A tryptophan on a β-strand of the target, mRNA interferase, marks the site considered here, a patch of nonpolar side chains bordered by acidic and basic ones. The binder is a nanobody. All structures are modeled, and every effect on binding is an estimate that has not been tested by experiment.

Target sequence: MGVTSLAYQRGDVVWVDLDPATGSEINKCRPCLIVQRNAANETSPTTIVAPIGDARGAKGNVLNIFLAAGTGGVRKDSLVICNQIRTIDAVRIDGKLGAVPAPVMAAVEKGVRVILDL

Starting nanobody: QVQLQESGGGLVQAGGSLRLSCAASGRDIDIRLMGWFRQAPGKEREFVAAVWRISRTTYYADSVKGRFTISRDNAKNTVFLQMNSLKPEDTAVYYCAGTDYTYYYSDPSDYDYWGKGTQVTVSS

Predicted starting complex, target first:
């Protein structure tokens, strides 16, 4: 068996099963944004994602980056949840929905730096 | 175009069992979430159970938990609902449903594909 590299790139929105999860961890199958650098994506069976949830009318903040319906393939207004980034094995990924534009990635990068105090 | 076809409905006495099947056909039939809803006369369509394609994670309505079991055969693109310990209040038309996108697995408005339904009648 050869080494399996990730078929997806940083900035891709992919469908991920986040179960099982514990406590207040975001769970269930949902869209997620790949935030791991591509050099690591090319050489690792794992990647790092930020979960995406329903905006429910919210317009986002520094830690919850707004995605209008259609952005990256989401069907509803959504939020990228920067304080719930998670390492997952690629086997949890069930296909690509799309990719976000660079301004969205920049906002996500800022949110991740904020939550990690970097 | 995806088509869903239910089978296995019928008349059964209270305490009995039925097994429903739903086969998906058409182009690109790898549906991420498949499940069952039911509707009794005069009531809104309600969630029964659902199962994810890859993880096989399952969800159940509280009213059926412990009595019903959902499963799927991904090779045949078929989902099953094993209904045990049936009660008269389980009488309804049961609809197979599928979607590739939902934040809310119990919300019928999130489901893209629907079967025509199969009648389940539980007599006392």
């Amino acid at each position: 068996m050869g080494v399996t590299s990730l078929a997806y790139q940083r900035g891709d929105v992919v469908w991920v099963d986040l179960d099982p999860a514990t406590g207040s961890e975001i769970n269930k199958c949902r869209p997620c944004l790949i935030v791991q650098r591509n050099a690591a994506n090319e050489t690792s069976p794992t990647t790092i994602v930020a979960p995406i949830g329903d905006a429910r009318g919210a317009k986002g903040n520094v830690l919850n980056i707004f995605l209008a319906a259609g952005t990256g393939g989401v069907r509803k207004d959504s939020l990228v949840i920067c304080n719930q980034i998670r390492t997952i094995d690629a086997v949890r990924i069930d296909g690509k929905l799309g990719a976000v534009p660079a301004p969205v990635m920049a906002a996500v990068e800022k949110g991740v730096r904020v939550i990690l105090d970097l | 175009q995806v088509q869903l076809q239910e089978s296995g409905g019928g008349l059964v006495q209270a305490g009995g069992s039925l097994r429903l099947s739903c086969a998906a056909s058409g182009r690109d039939i790898d549906i991420r979430l498949m499940g069952w809803f039911r509707q009794a006369p005069g009531k809104e369509r309600e969630f029964v159970a659902a199962v994810w394609r890859i993880s096989r994670t399952t969800y159940y309505a509280d009213s059926v938990k412990g009595r019903f079991t959902i499963s799927r055969d991904n090779a045949k693109n078929t989902v099953f609902l094993q209904m045990n310990s049936l009660k008269p209040e389980d009488t309804a038309v049961y609809y197979c449903a599928g979607t590739d996108y939902t934040y809310y697995y119990s919300d019928p408005s999130d489901y893209d594909y629907w079967g025509k339904g199969t009648q389940v009648t539980v007599s006392s």

Residues are numbered sequentially along each chain, not by an antibody scheme. The tryptophan, target W15, meets binder R32 of CDR1, W52 of CDR2 and Y101 of CDR3. CDR2 also reaches target D17, D19 and D94, while CDR3 extends to target R56, R75 and K76. Each mutant is compared with its parent, the best design up to that point.

## Serine at 104

Y104S is predicted to weaken binding. The parent's tyrosine lies against target D54 and R56 and hydrogen-bonds to the latter. Serine is probably too short to do the same, although the mutant cannot be placed reliably.

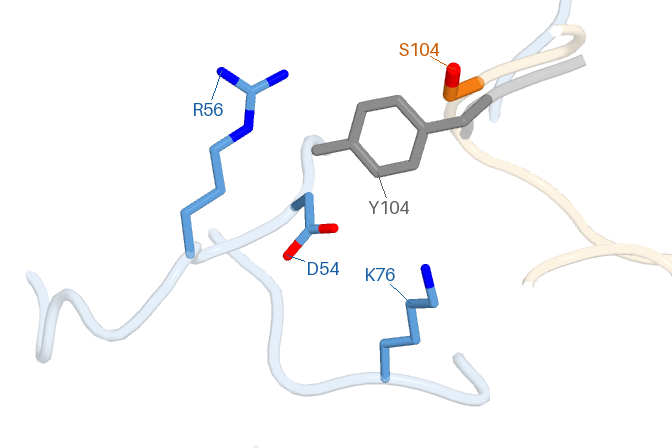
Y104S beside target D54, R56 and K76, with the old side chain gray, the new one orange and target residues blue. These views use one predicted model apiece and draw its polar contacts as dashes; the text follows the consensus of the predictions, so the two can differ.

## Serine at 32

With R32S, predicted binding weakens sharply. The arginine rests against target W15 and D94, forming a salt bridge with D94 and a hydrogen bond to its backbone. No dependable pose emerges with serine, which lacks both the reach and the charge for these interactions.

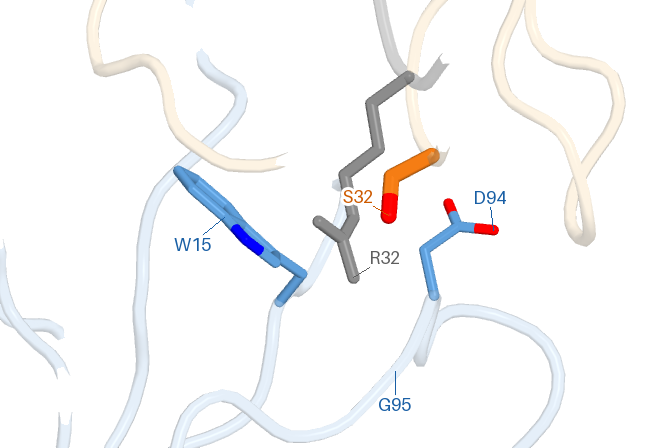
R32S with target W15, D94 and G95.

## Glycine at 103

Y103G is expected to weaken binding greatly. The tyrosine sits among target P31, I52, G53, D54 and K76 and hydrogen-bonds to S78. Glycine would presumably leave this niche empty, and the modeled complex becomes uncertain.

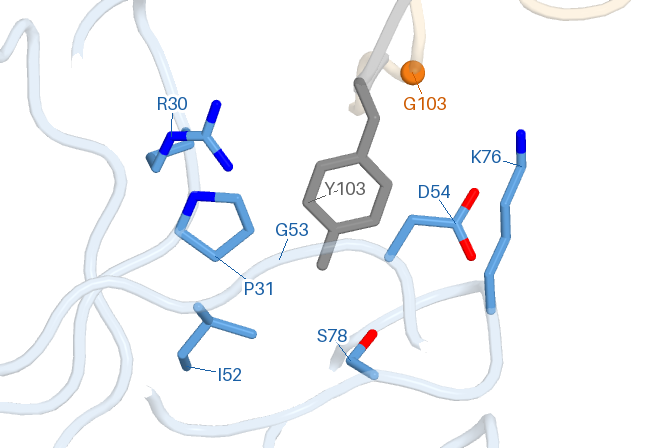
Y103G laid onto the parent's pose, with target R30, P31, I52, G53, D54, K76 and S78.

## Glycine at 53, valine at 105

The double mutant R53G/Y105V has much weaker predicted binding. In the parent, R53 forms a salt bridge with target D94 and Y105 leans on target K28. The mutant's placement is unresolved, and the loss cannot be assigned to either substitution.

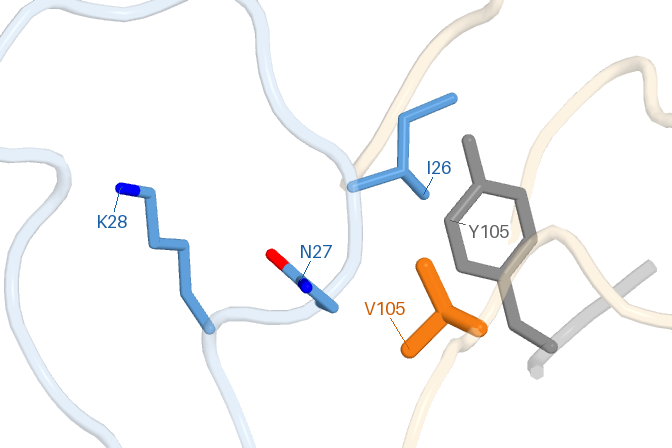
Y105V near target I26, N27 and K28.

## Leucine at 112

D112L, in CDR3, is predicted to strengthen binding greatly and is carried forward. The aspartate's salt bridge to target R75 disappears, and leucine only grazes that residue, but binder D100 now pairs with R75. Removing one carboxylate may let the arginine settle on a better-placed partner.

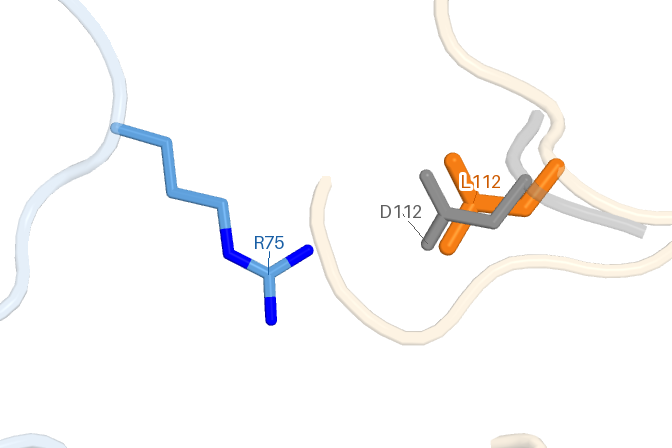
D112L beside target R75.

## Valine at 112

L112V weakens computed binding, so leucine stays. Valine makes no consistent contact with the target, and binder Y101 loses its packing against target L97. The shorter, β-branched side chain may support the CDR3 conformation less well.

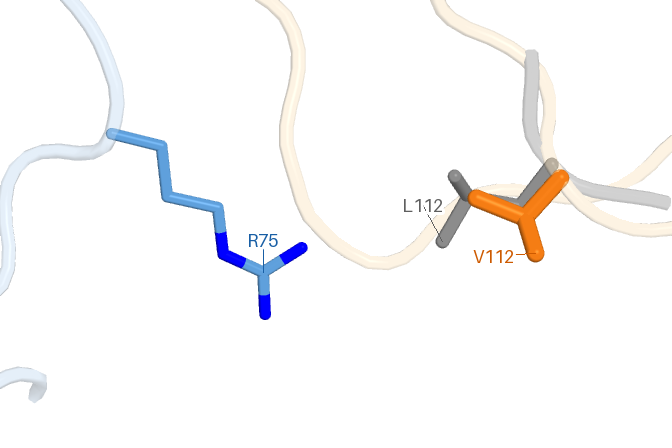
L112V beside target R75.

## Methionine at 102

A large weakening of binding is predicted for T102M. The CDR3 threonine only brushes target W15 and C29, and the mutant has no trustworthy pose. The contacts explain little here, though threonine may help to shape the loop.

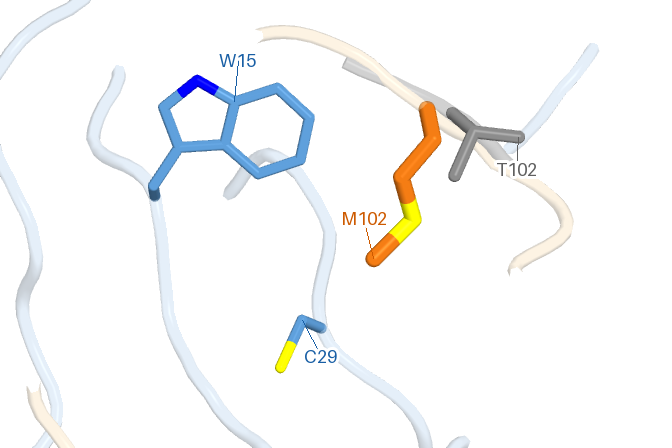
T102M with target W15 and C29.

## Lysine at 103

Y103K markedly weakens modeled binding. The parent's ring covers target P31, G53, D54 and K76, with a hydrogen bond to S78, whereas the lysine mutant cannot be positioned with confidence. A flexible cation is plausibly a poor substitute for a flat ring, especially near target K76.

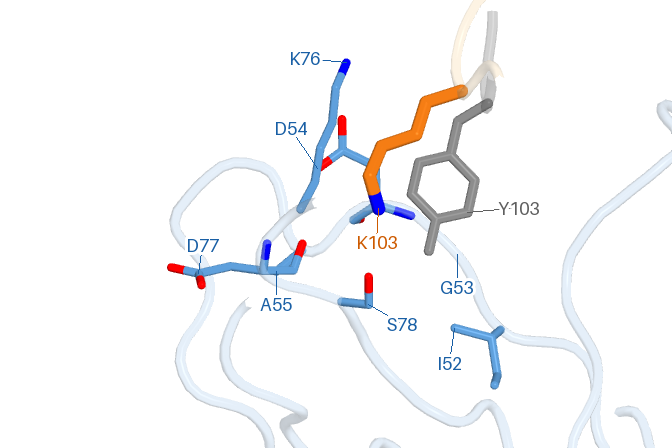
Y103K laid onto the parent's pose, with target residues including I52, G53, D54, K76 and S78.

## Arginine at 52

Binding is predicted to weaken substantially with W52R. The binder's indole packs against target W15 and C29, and replacing it leaves the binding mode in doubt. Despite the acidic residues nearby, this spot appears to prefer a broad, largely nonpolar surface.

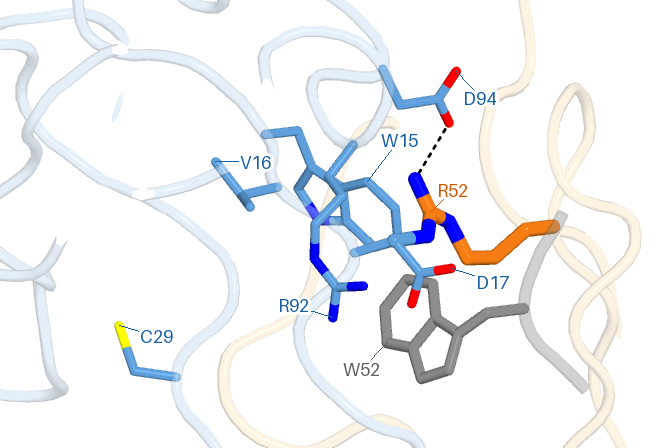
W52R among target W15, V16, D17, C29, R92 and D94.

## Phenylalanine at 101, histidine at 105

Y101F/Y105H strengthens predicted binding and becomes the parent. F101 retains the packing against target W15, P31, V74, R75 and L97 but gives up the hydrogen bond to the R75 backbone. H105 loses the tyrosine's contact with target K28 and finds no stable replacement. The hydroxyl at 101 seems dispensable in these mostly nonpolar surroundings, but either substitution could account for the gain.

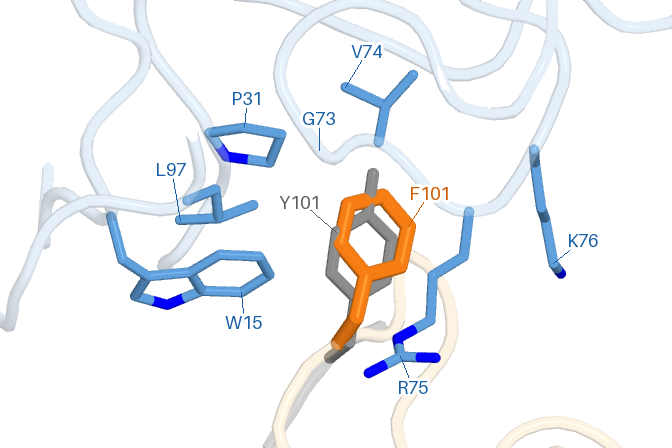
Y101F among target residues including W15, P31, V74, R75 and L97.

## Leucine at 101, isoleucine at 112

For F101L/L112I, the prediction is much weaker binding. No reliable model shows what replaces the ring's packing around target W15 and P31, or the light touch of L112 on target R75. Leucine may underfill the space at 101, and β-branching may be unfavorable at 112, but these effects cannot be separated.

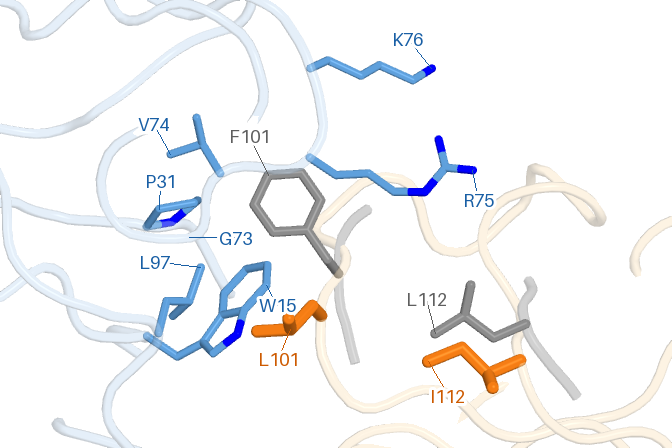
F101L/L112I with target residues including W15, P31, V74, R75 and L97.

## Isoleucine at 102

T102I is computed to weaken binding severely. Of threonine's marginal contacts with target W15 and C29, isoleucine keeps only the first. Binder Y104 gains packing against target R56, while binder R32 loses packing against target D94. These small changes hardly explain the outcome, which, with T102M, suggests that the loop needs a small polar residue here.

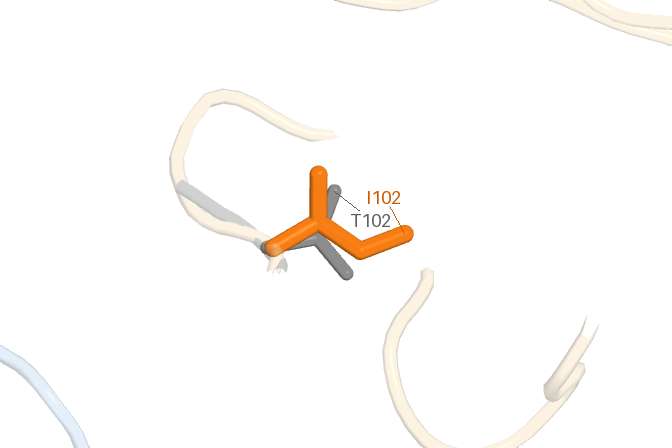
T102I, with no target residue near enough to be drawn.

## Phenylalanine at 52, alanine at 103

W52F/Y103A greatly weakens predicted binding. The nanobody shifts: F52 meets target D17, C29 and D94 but no longer W15, and A103 trades the tyrosine's niche for a backbone-to-backbone hydrogen bond with target C29. Binder R32, I54 and S55 gain hydrogen bonds involving backbone atoms, but R32 packing and the R53 salt bridge at target D94 are lost, as is the S55 bond to target D17. The new bonds apparently do not compensate, and this mutant cannot apportion the cost between its substitutions.

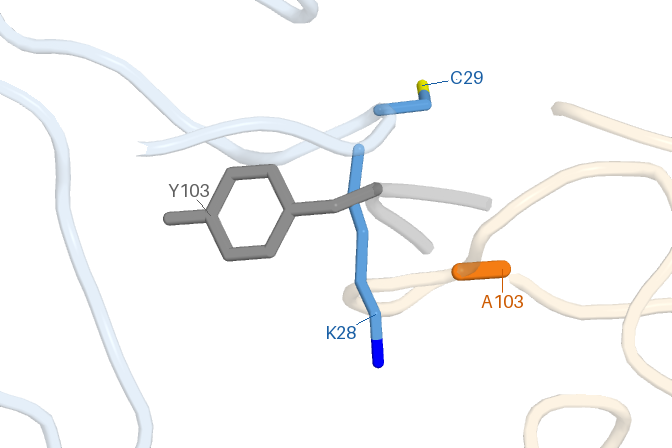
Y103A with target K28 and C29, the parent laid onto the new pose.

## Histidine at 103

Y103H is expected to weaken binding considerably. The tyrosine spans the surface from target P31 to S78, while the mutant's pose is unsettled. Histidine is smaller and more polar, so aromatic character alone seems insufficient without tyrosine's length and hydroxyl.

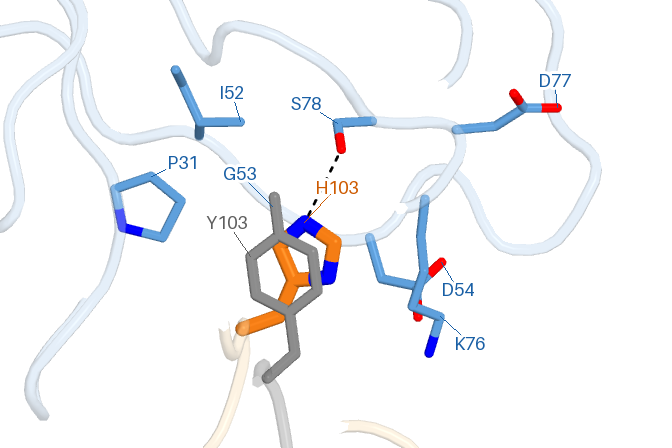
Y103H among target P31, I52, G53, D54, K76, D77 and S78.

## Lysine at 32

Modeled binding weakens with R32K. Lysine still lies against target W15 but loses arginine's packing and hydrogen bond at target D94, although the backbone of binder I54 gains a bond to that residue. The guanidinium group therefore seems to contribute more than charge.

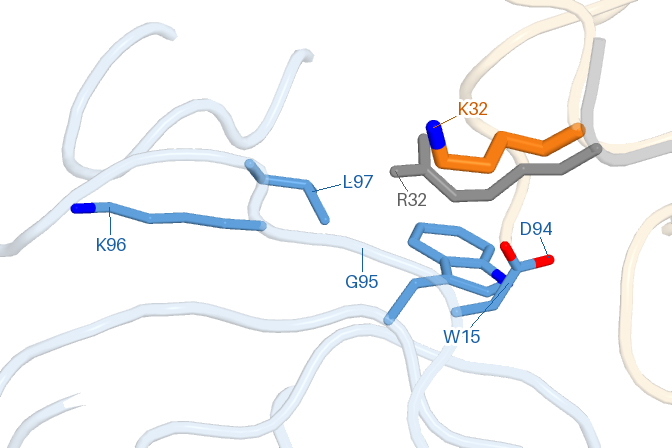
R32K with target W15, D94, G95, K96 and L97.

## Phenylalanine at 52

On its own, W52F is predicted to weaken binding greatly, so it is costly even with Y103 intact. The parent's contacts with target W15 and C29 give way to an ill-defined complex. The smaller ring probably cannot cover the surface that the indole does.

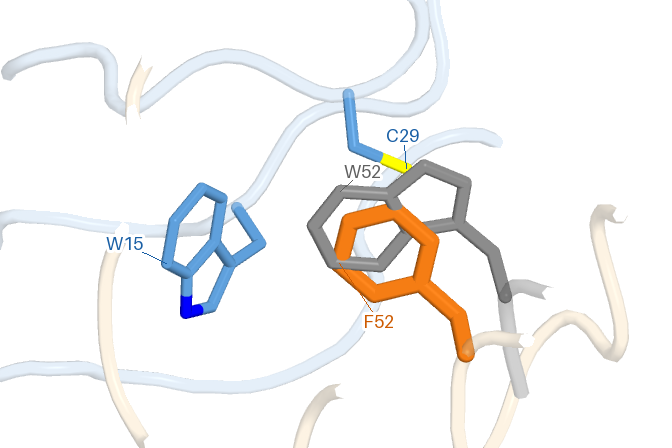
W52F with target W15 and C29.

## Leucine at 54

I54L, in CDR2, is predicted to strengthen binding and is retained. Isoleucine packs only against target D94, whereas leucine also reaches D17 and R92, and the backbone of binder S55 gains a hydrogen bond to target D17. Moving the branch point away from the backbone may let the loop fit more closely.

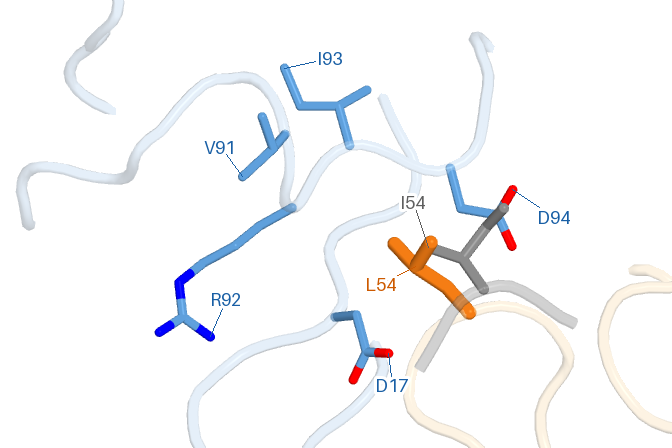
I54L with target D17, V91, R92, I93 and D94.

## What the predictions favor

The best design overall is I54L/Y101F/Y105H/D112L, with a confidently modeled interface and much stronger predicted binding than the starting nanobody.

Final sequence: QVQLQESGGGLVQAGGSLRLSCAASGRDIDIRLMGWFRQAPGKEREFVAAVWRLSRTTYYADSVKGRFTISRDNAKNTVFLQMNSLKPEDTAVYYCAGTDFTYYHSDPSDYLYWGKGTQVTVSS

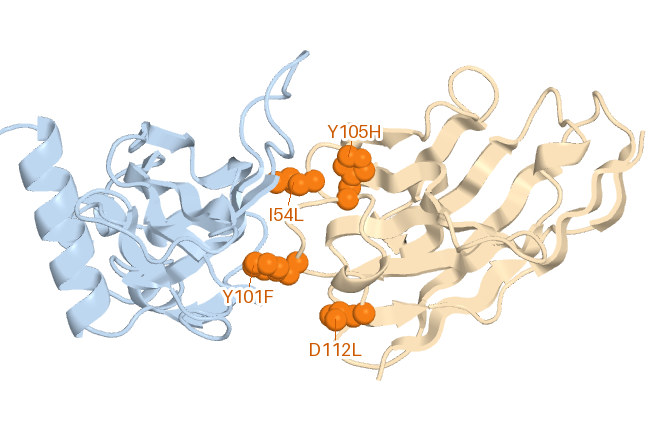
The final complex, with the target pale blue, the binder pale orange and side chains that differ from the start as orange spheres.

The predictions favor a binder that surrounds target W15 with large, flat groups: arginine at 32, tryptophan at 52 and a six-membered aromatic ring at 101. Tyrosine at 103 suits the niche between target P31 and S78, and tyrosine at 104 supplies hydrogen bonds to target D54 and R56.

Around this core, the favored design matches the target's charges, pairing binder R53 with target D94, binder D100 with target R75, and binder D107 and D110 with target K76. Leucine is preferred at 54, where it broadens the packing, and at 112, where it outperforms a salt-bridging aspartate.

The changes to avoid are smaller or charged replacements at 52 and 103, serine at 104, loss of the guanidinium at 32, valine at 112, and larger hydrophobic residues in place of T102, a position that is sensitive despite its sparse contact with the target.